# Ranking minibinder variants against a Marinobacter dioxygenase domain

The target was the prolyl 4-hydroxylase alpha subunit Fe(2+) 2OG dioxygenase domain-containing protein from Marinobacter.

Target sequence: MPANVKTRILFRSKRLNLYLVRYPEGHKVGPHLDMTSEGRLYKLNCVLVKPKAGGEFICEKNIFNLFGRVYLFRPDLYQHRVSKIERGNRWLLSFALNTSGNVPLAQ

Starting minibinder sequence: EELEDEELSPQQRRVRHLKKELKGKSKKEIAEIIIKIMRKLIIQASSGNGYFSFKGHSYRFPFNNISEEDKKDLMDIVQ

Modelled complex:
């Protein structure tokens, strides 16, 4: 079985979240949309480490995509996926943005 | 998870180096640095001309077609 995805929240606010994510060898993300209850969702992703094989980001439409390394898109509008990581790990820095904002955690 | 240096890709080595350079900084300080960099990238990507400069050369971003709605959204969010 593939190892688990590791996610670290580096920053969280009403409209801006910053995540550092490690995807292990064998992992894939099937076609999907990211849903939000309100507003419009944007993601700016920076691939810090590409795997040696596989793990390619594929999206119906990007606002921009610089060789799969830095890309900005509407995950709530356009189906996207990541192909199976055949060898190596994928490290992703993800900046999630929401026009309406997320409800803050209680405290 | 630990990897040996000789098996790491150049980009994996850069990530390890960055972690060492940020040693001693709080999680919040690191996040603020990264957020500032990402905000600048979003602002540059949302500009009307779609250029960035590196080592005296100007490069065109392939997002000259970004919609005005997306530009407004992104600029409003990152303020």
């Amino acid at each position: 079985m593939p190892a688990n995805v590791k996610t670290r929240i580096l920053f969280r606010s009403k409209r801006l979240n910053l995540y550092l994510v490690r995807y292990p060898e064998g992992h894939k993300v099937g076609p999907h949309l990211d849903m939000t209850s309100e507003g419009r969702l944007y993601k700016l992703n920076c691939v810090l480490v590409k795997p040696k094989a596989g793990g390619e980001f594929i999206c119906e439409k990007n606002i921009f995509n610089l060789f799969g390394r830095v890309y900005l898109f509407r995950p709530d509008l356009y189906q996207h996926r990541v192909s199976k990581i055949e060898r190596g790990n994928r490290w992703l820095l993800s900046f999630a943005l929401n026009t309406s904002g997320n409800v803050p955690l209680a405290q | 998870e630990e990897l040996e240096d000789e098996e790491l890709s150049p980009q994996q080595r850069r990530v390890r180096h960055l972690k060492k350079e940020l040693k001693g900084k709080s999680k919040k300080e690191i996040a603020e640095i990264i957020i500032k960099i990402m905000r600048k990238l979003i602002i540059q990507a949302s500009s009307g001309n779609g250029y960035f400069s590196f080592k005296g050369h100007s490069y065109r971003f392939p997002f000259n077609n970004i919609s005005e709605e997306d530009k407004k959204d992104l600029m409003d969010i990152v303020q």

All structures and rankings here come from prediction, not from measurement.

## 1. E7R/Q12M

E7R/Q12M ranked about level with the starting design, which remained the parent. Binder position 7, in a loop, made no lasting contact as either glutamate or arginine. On helix 1, Q12 had only grazed target V49, whereas methionine packed against both V49 and W91. Binder R14 also gained a hydrogen bond to the backbone of target L48, but the added contacts brought no clear benefit.

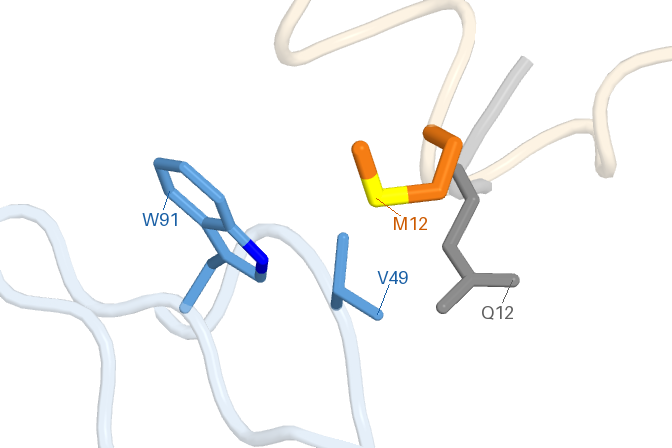
Q12M beside target V49 and W91, with the old side chain in gray, the new one in orange and target residues in blue. Only one of the repeated predictions is pictured each time, with dashes for its possible hydrogen bonds; a bond that most other predictions lack is treated as absent in the text.

## 2. L41K/D76S

L41K/D76S ranked lower and was set aside. In the parent, L41 on helix 2 rested against target L44, and D76 on helix 3 formed a salt bridge with target R15. The variant could not be placed reliably, so its contacts are unknown. Burying a lysine against leucine is usually costly, and serine cannot preserve an ion pair, so either mutation could have been responsible.

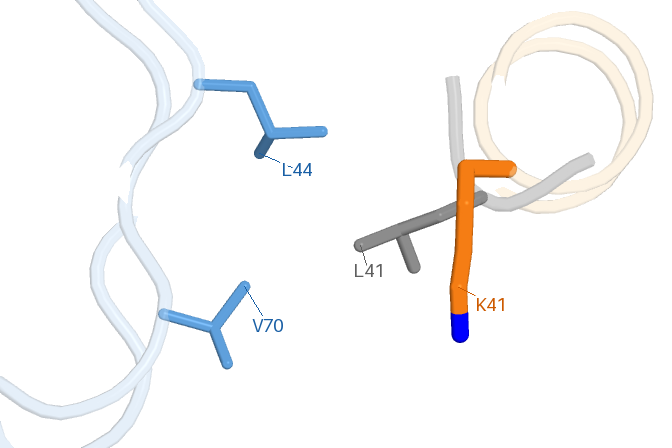
L41K with target L44 and V70.

## 3. V15W/I34A

Predicted affinity rose with V15W/I34A, which became the parent. On helix 1, tryptophan covered target L48 and V49 as valine had, presumably offering them more nonpolar surface. On helix 2, I34 had packed against target L18, while alanine only brushed L18, L93 and F95. Binder I35 and M38 now reached target L16, and binder I77 lost it. The smaller residue may have let helix 2 settle differently, but neither mutation was tested alone.

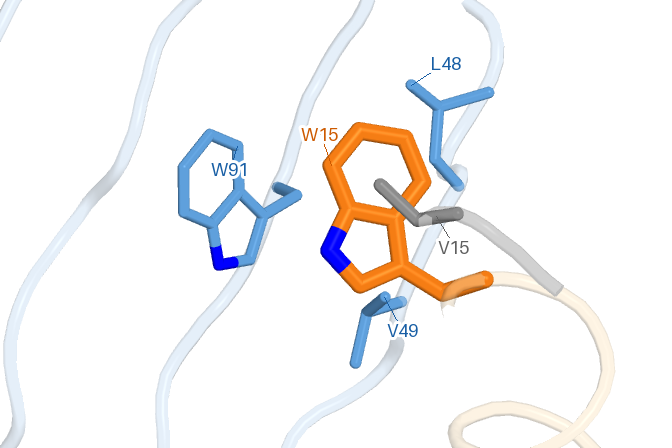
V15W with target L48, V49 and W91.

## 4. W15F/I77N

W15F/I77N came out far behind in the prediction and was dropped. Phenylalanine at binder position 15 kept target L48 but lost V49. Near the end of helix 3, I77 had touched target L97 and T99, and asparagine retained only T99. Helix 2 also lost contacts with target L16 and F64, and new polar interactions from binder D70 and D73 evidently did not compensate. Both mutations removed nonpolar surface, so both may have contributed.

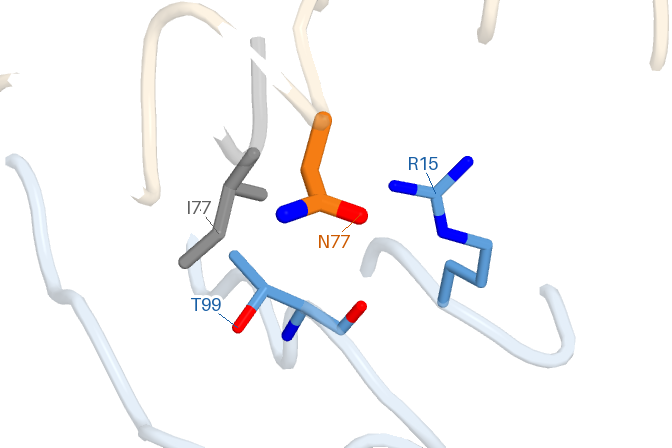
I77N with target R15 and T99, the old binder superimposed on the new pose.

## 5. Q12Y/K27Y

Q12Y/K27Y left the ranking essentially unchanged, and the parent stayed. Y12 leaned on target R69, where glutamine had only skimmed V49 and K52. Y27 kept the lysine's contact with target L10 and added R8 and L20. The binder also shifted: its W15 exchanged target L48 for C46 and V70, its E6 reached target F67, and its I35 left target L16. The gains and losses may have cancelled.

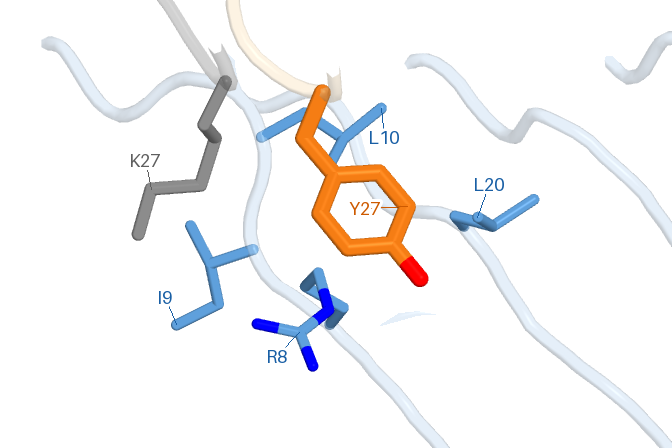
K27Y with target R8, I9, L10 and L20.

## 6. M38V/D76E

With M38V/D76E, predicted affinity fell sharply, and neither mutation was kept. Binder M38 had spanned target L16, L44 and F95, but the shorter, branched valine missed L16. Along the same helix, I35 lost target F11 and L16, and K27 lost target L10. E76 formed a salt bridge with target R15 in place of a backbone hydrogen bond. That exchange looked mild, making loosened helix 2 packing the likelier, though unproven, cause.

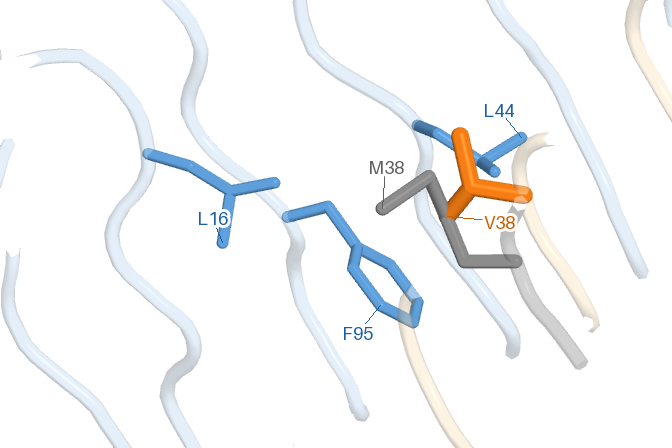
M38V with target L16, L44 and F95.

## 7. S9T/F63Y

S9T/F63Y roughly tied with the parent and was not carried forward. Binder S9 had been marginally in touch with target K52, and threonine found no stable partner. Binder F63 had packed against target F64, whereas tyrosine only grazed target I63, F64 and N65. Binder L74 also lost target L72. The contacts do not explain why these losses were tolerated.

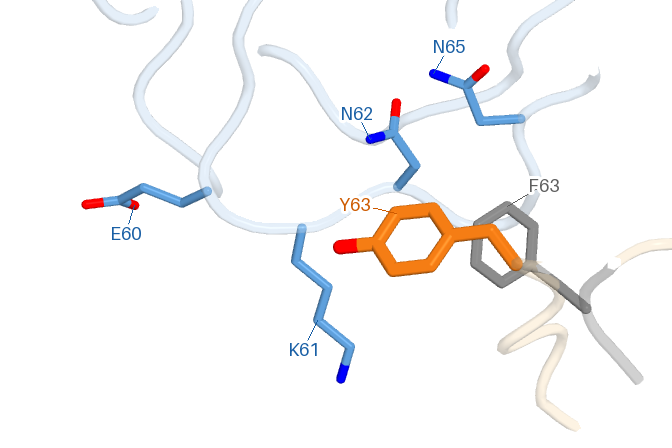
F63Y with target E60, K61, N62 and N65, the old binder overlaid on the new pose.

## 8. F61V/D70L

F61V/D70L ranked far lower and was discarded. Binder F61 had made only a glancing contact with target F64, but D70 had hydrogen-bonded to target Y42 and packed against target Y42 and I63. No dependable pose emerged for the variant. Leucine cannot replace that hydrogen bond, which suggests D70L was costly, although F61V might also have disturbed the binder's own loop.

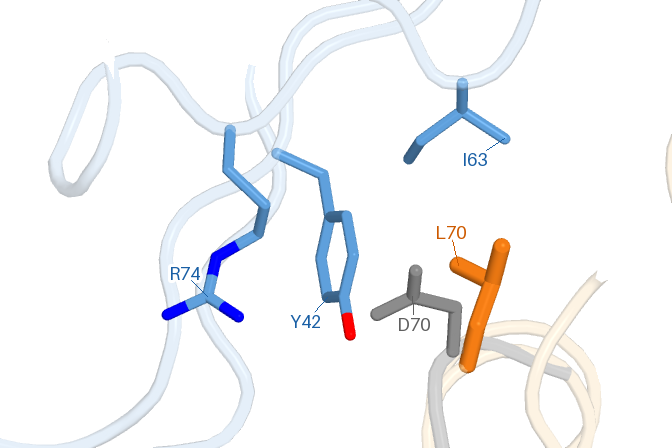
D70L with target Y42, I63 and R74.

## 9. Q11E/L18F

Q11E/L18F made no appreciable difference to the ranking, so the parent stood. Binder Q11 had lain against target R69, and glutamate turned that contact into a salt bridge. An ion pair may gain little once the cost of displacing water is paid. Binder position 18 had no consistent target contact as either leucine or phenylalanine.

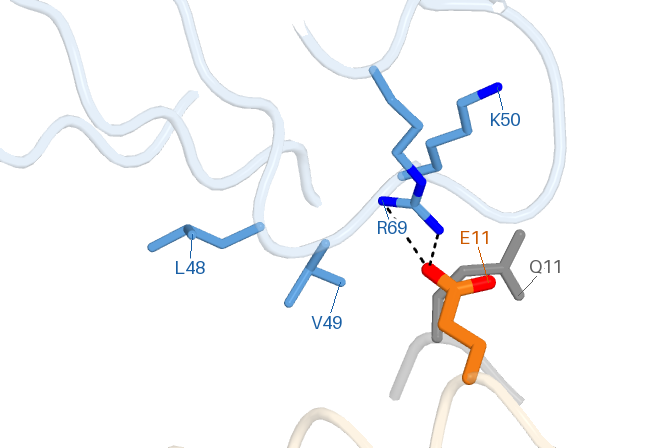
Q11E with target L48, V49, K50 and R69.

## 10. Q11E/R14F

Q11E/R14F came out ahead in the prediction and became the parent. Binder R14 had held its positive charge close to target R69. Phenylalanine removed that likely repulsion and packed against target F67 and V70. Binder position 11 moved from target R69 to F67, which binder P10 also reached, while binder W15 gained target R69. Since Q11E had done little alongside L18F, R14F was probably the main contributor, though the two may have cooperated.

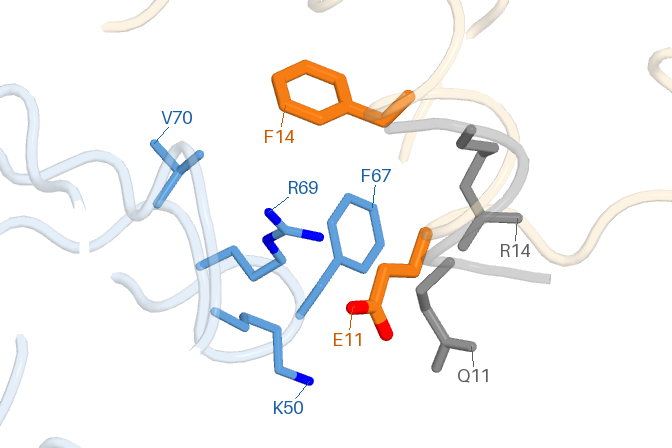
Q11E/R14F with target K50, F67, R69 and V70, the old binder superimposed on the new pose.

## 11. F14H

F14H ranked lower, so phenylalanine was retained. Histidine held neither target F67 nor V70, and the binder shifted. Its P10 and E11 left target F67, and its W15 lost target R69 while gaining W91. This single mutation isolated the importance of position 14. A ring alone was apparently insufficient, probably because histidine is smaller and more polar than this hydrophobic patch favors.

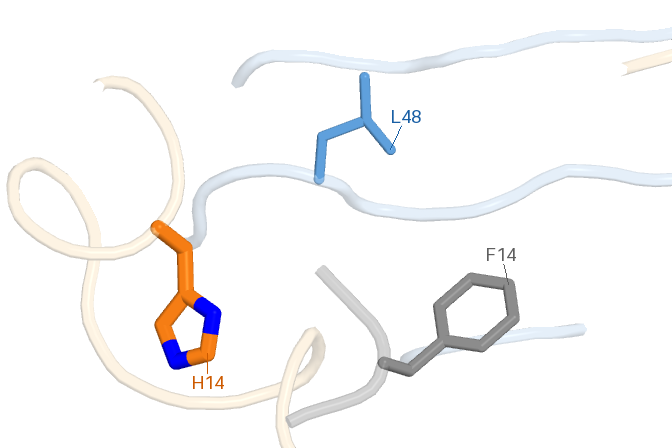
F14H with target L48, the old binder overlaid on the new pose.

## 12. I30Y/L74G

Predicted affinity fell steeply for I30Y/L74G, leaving the parent in place. Binder I30 had scarcely reached target L10, while L74 had packed against target Y42. The variant's placement was too uncertain to read contacts from. Glycine removes the side chain and tends to destabilize helices, so damage to helix 3 was plausible, but crowding by the new tyrosine could not be excluded.

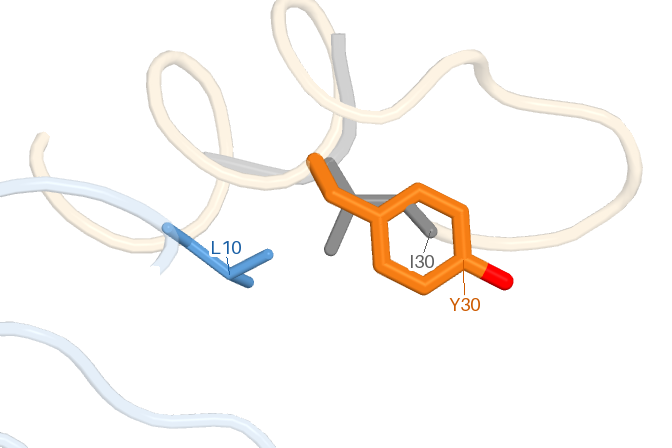
I30Y with target L10.

## 13. F14D/L41F

F14D/L41F came out behind in the prediction and was not kept. Aspartate lost the packing against target F67 and V70, as histidine had, and binder P10 and Y59 also parted from target F67. Binder L41 had contacted target L44 and F64, yet phenylalanine engaged neither steadily. The result again fitted a preference for a nonpolar residue at position 14, and the ring at 41 may have been the wrong shape as well.

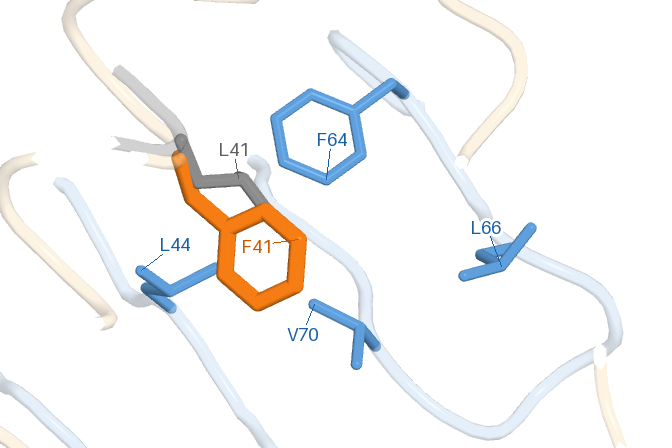
L41F with target L44, F64, L66 and V70.

## 14. P62N

P62N ranked higher and became the parent. The binder's loop proline had simply rested against target N65. Asparagine kept that contact, paired with the same residue through a main-chain hydrogen bond, and also bonded to the backbone of target F67. Binder F63 gained its own main-chain bond to target N65, and binder K27 bonded to the backbone of target I9. Proline lacks an amide hydrogen and restricts the chain, so replacing it probably freed the loop to pair with the target's strand.

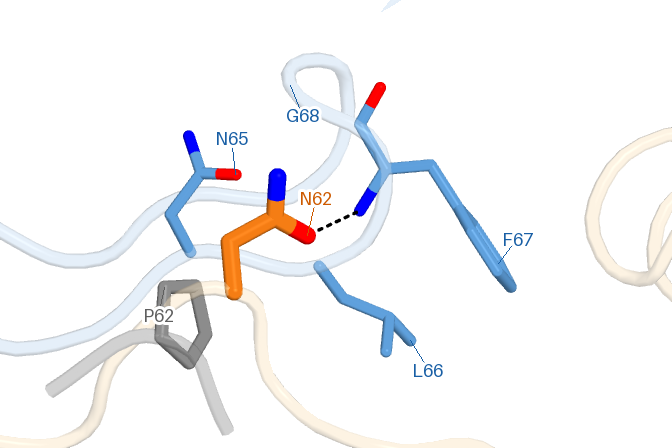
P62N with target N65, L66, F67 and G68.

## 15. W15Y/F63I

With W15Y/F63I, predicted affinity rose, and both mutations were carried forward. Tyrosine preserved the tryptophan's packing against target C46, V47, L48 and R69 and added hydrogen bonds to the backbones of V47 and R69. Its hydroxyl can both donate and accept, which offers a plausible explanation.

Binder I63 kept the contacts with target N62 and F64 and the main-chain bond to target N65, but no longer packed against target I63 or N65. Binder F52 gained target L66, and binder K19 bonded to the backbone of target L48 while approaching the like charge of R69. The effects of the two mutations were not separated.

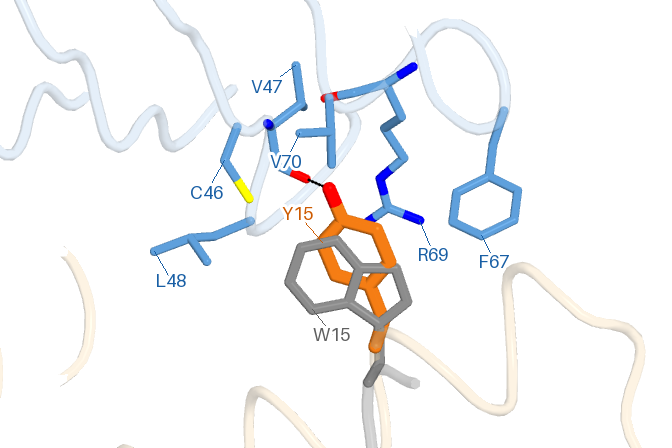
W15Y with target C46, V47, L48, F67, R69 and V70.

## 16. Q12E/I63P

Q12E/I63P ranked about even with the parent, which was retained. Binder position 12 had no persistent target contact before or after. Proline at 63 gave up the packing against target N62 and F64 and the main-chain bond to target N65, and binder N62 and K19 also lost hydrogen bonds. Although K19 no longer sat near target R69, the contacts do not readily explain why so little changed.

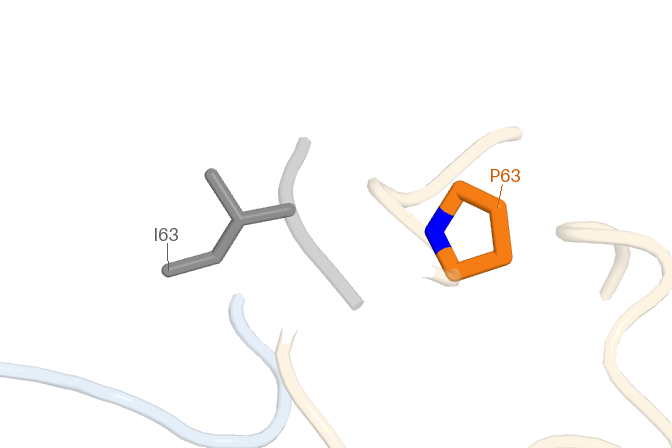
I63P with the old binder superimposed on the new pose and no target residue near enough to draw.

## What the predictions favor

The best design was variant 15, which ranked far higher than the start and differed from it by Q11E/R14F/V15Y/I34A/P62N/F63I. Its interface was predicted with confidence.

Final sequence: EELEDEELSPEQRFYRHLKKELKGKSKKEIAEIAIKIMRKLIIQASSGNGYFSFKGHSYRFNINNISEEDKKDLMDIVQ

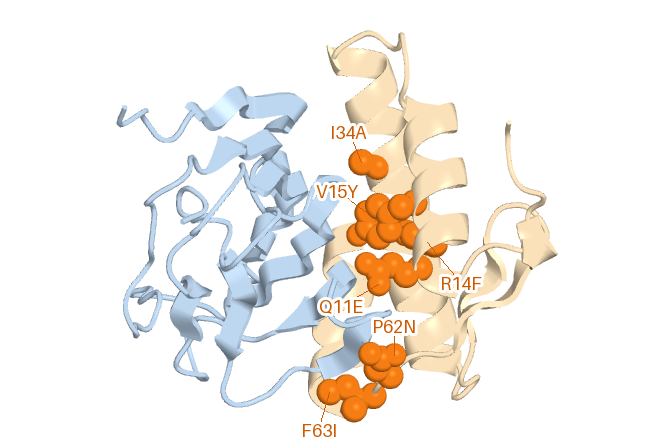
The final complex, with the target in pale blue, the binder in pale orange and side chains that differ from the start as orange spheres.

The predictions favored a binder that covered the target's hydrophobic strands and hydrogen-bonded to their available backbone groups. On helix 1, that meant a nonpolar ring at position 14 against target F67 and V70, and a large aromatic at 15, with tyrosine also able to bond to the backbones of target V47 and R69. Binder E11 paired with target K50 and R69, though its own benefit was not established.

Helix 2 supplied the nonpolar center, with A34 and I35 against target F95, a long, flexible M38 reaching target L16, L44 and F95, and L41 against target F64. In the binder loop, asparagine was favored over proline at 62, beside target N65, while position 63 was tolerant. On helix 3, the acidic E69, D70, D73 and D76 met target R40, Y42 and R15, and the aliphatic L74 and I77 covered target Y42 and L97.

The clearest thing to avoid was a polar residue at binder position 14. Paired mutations also argued, less directly, against shortening M38, putting charge or a ring at 41, removing the acids at 70 and 76, and losing the nonpolar side chains at 74 and 77. Variants with extra contacts from positions 12 and 27 brought no predicted gain.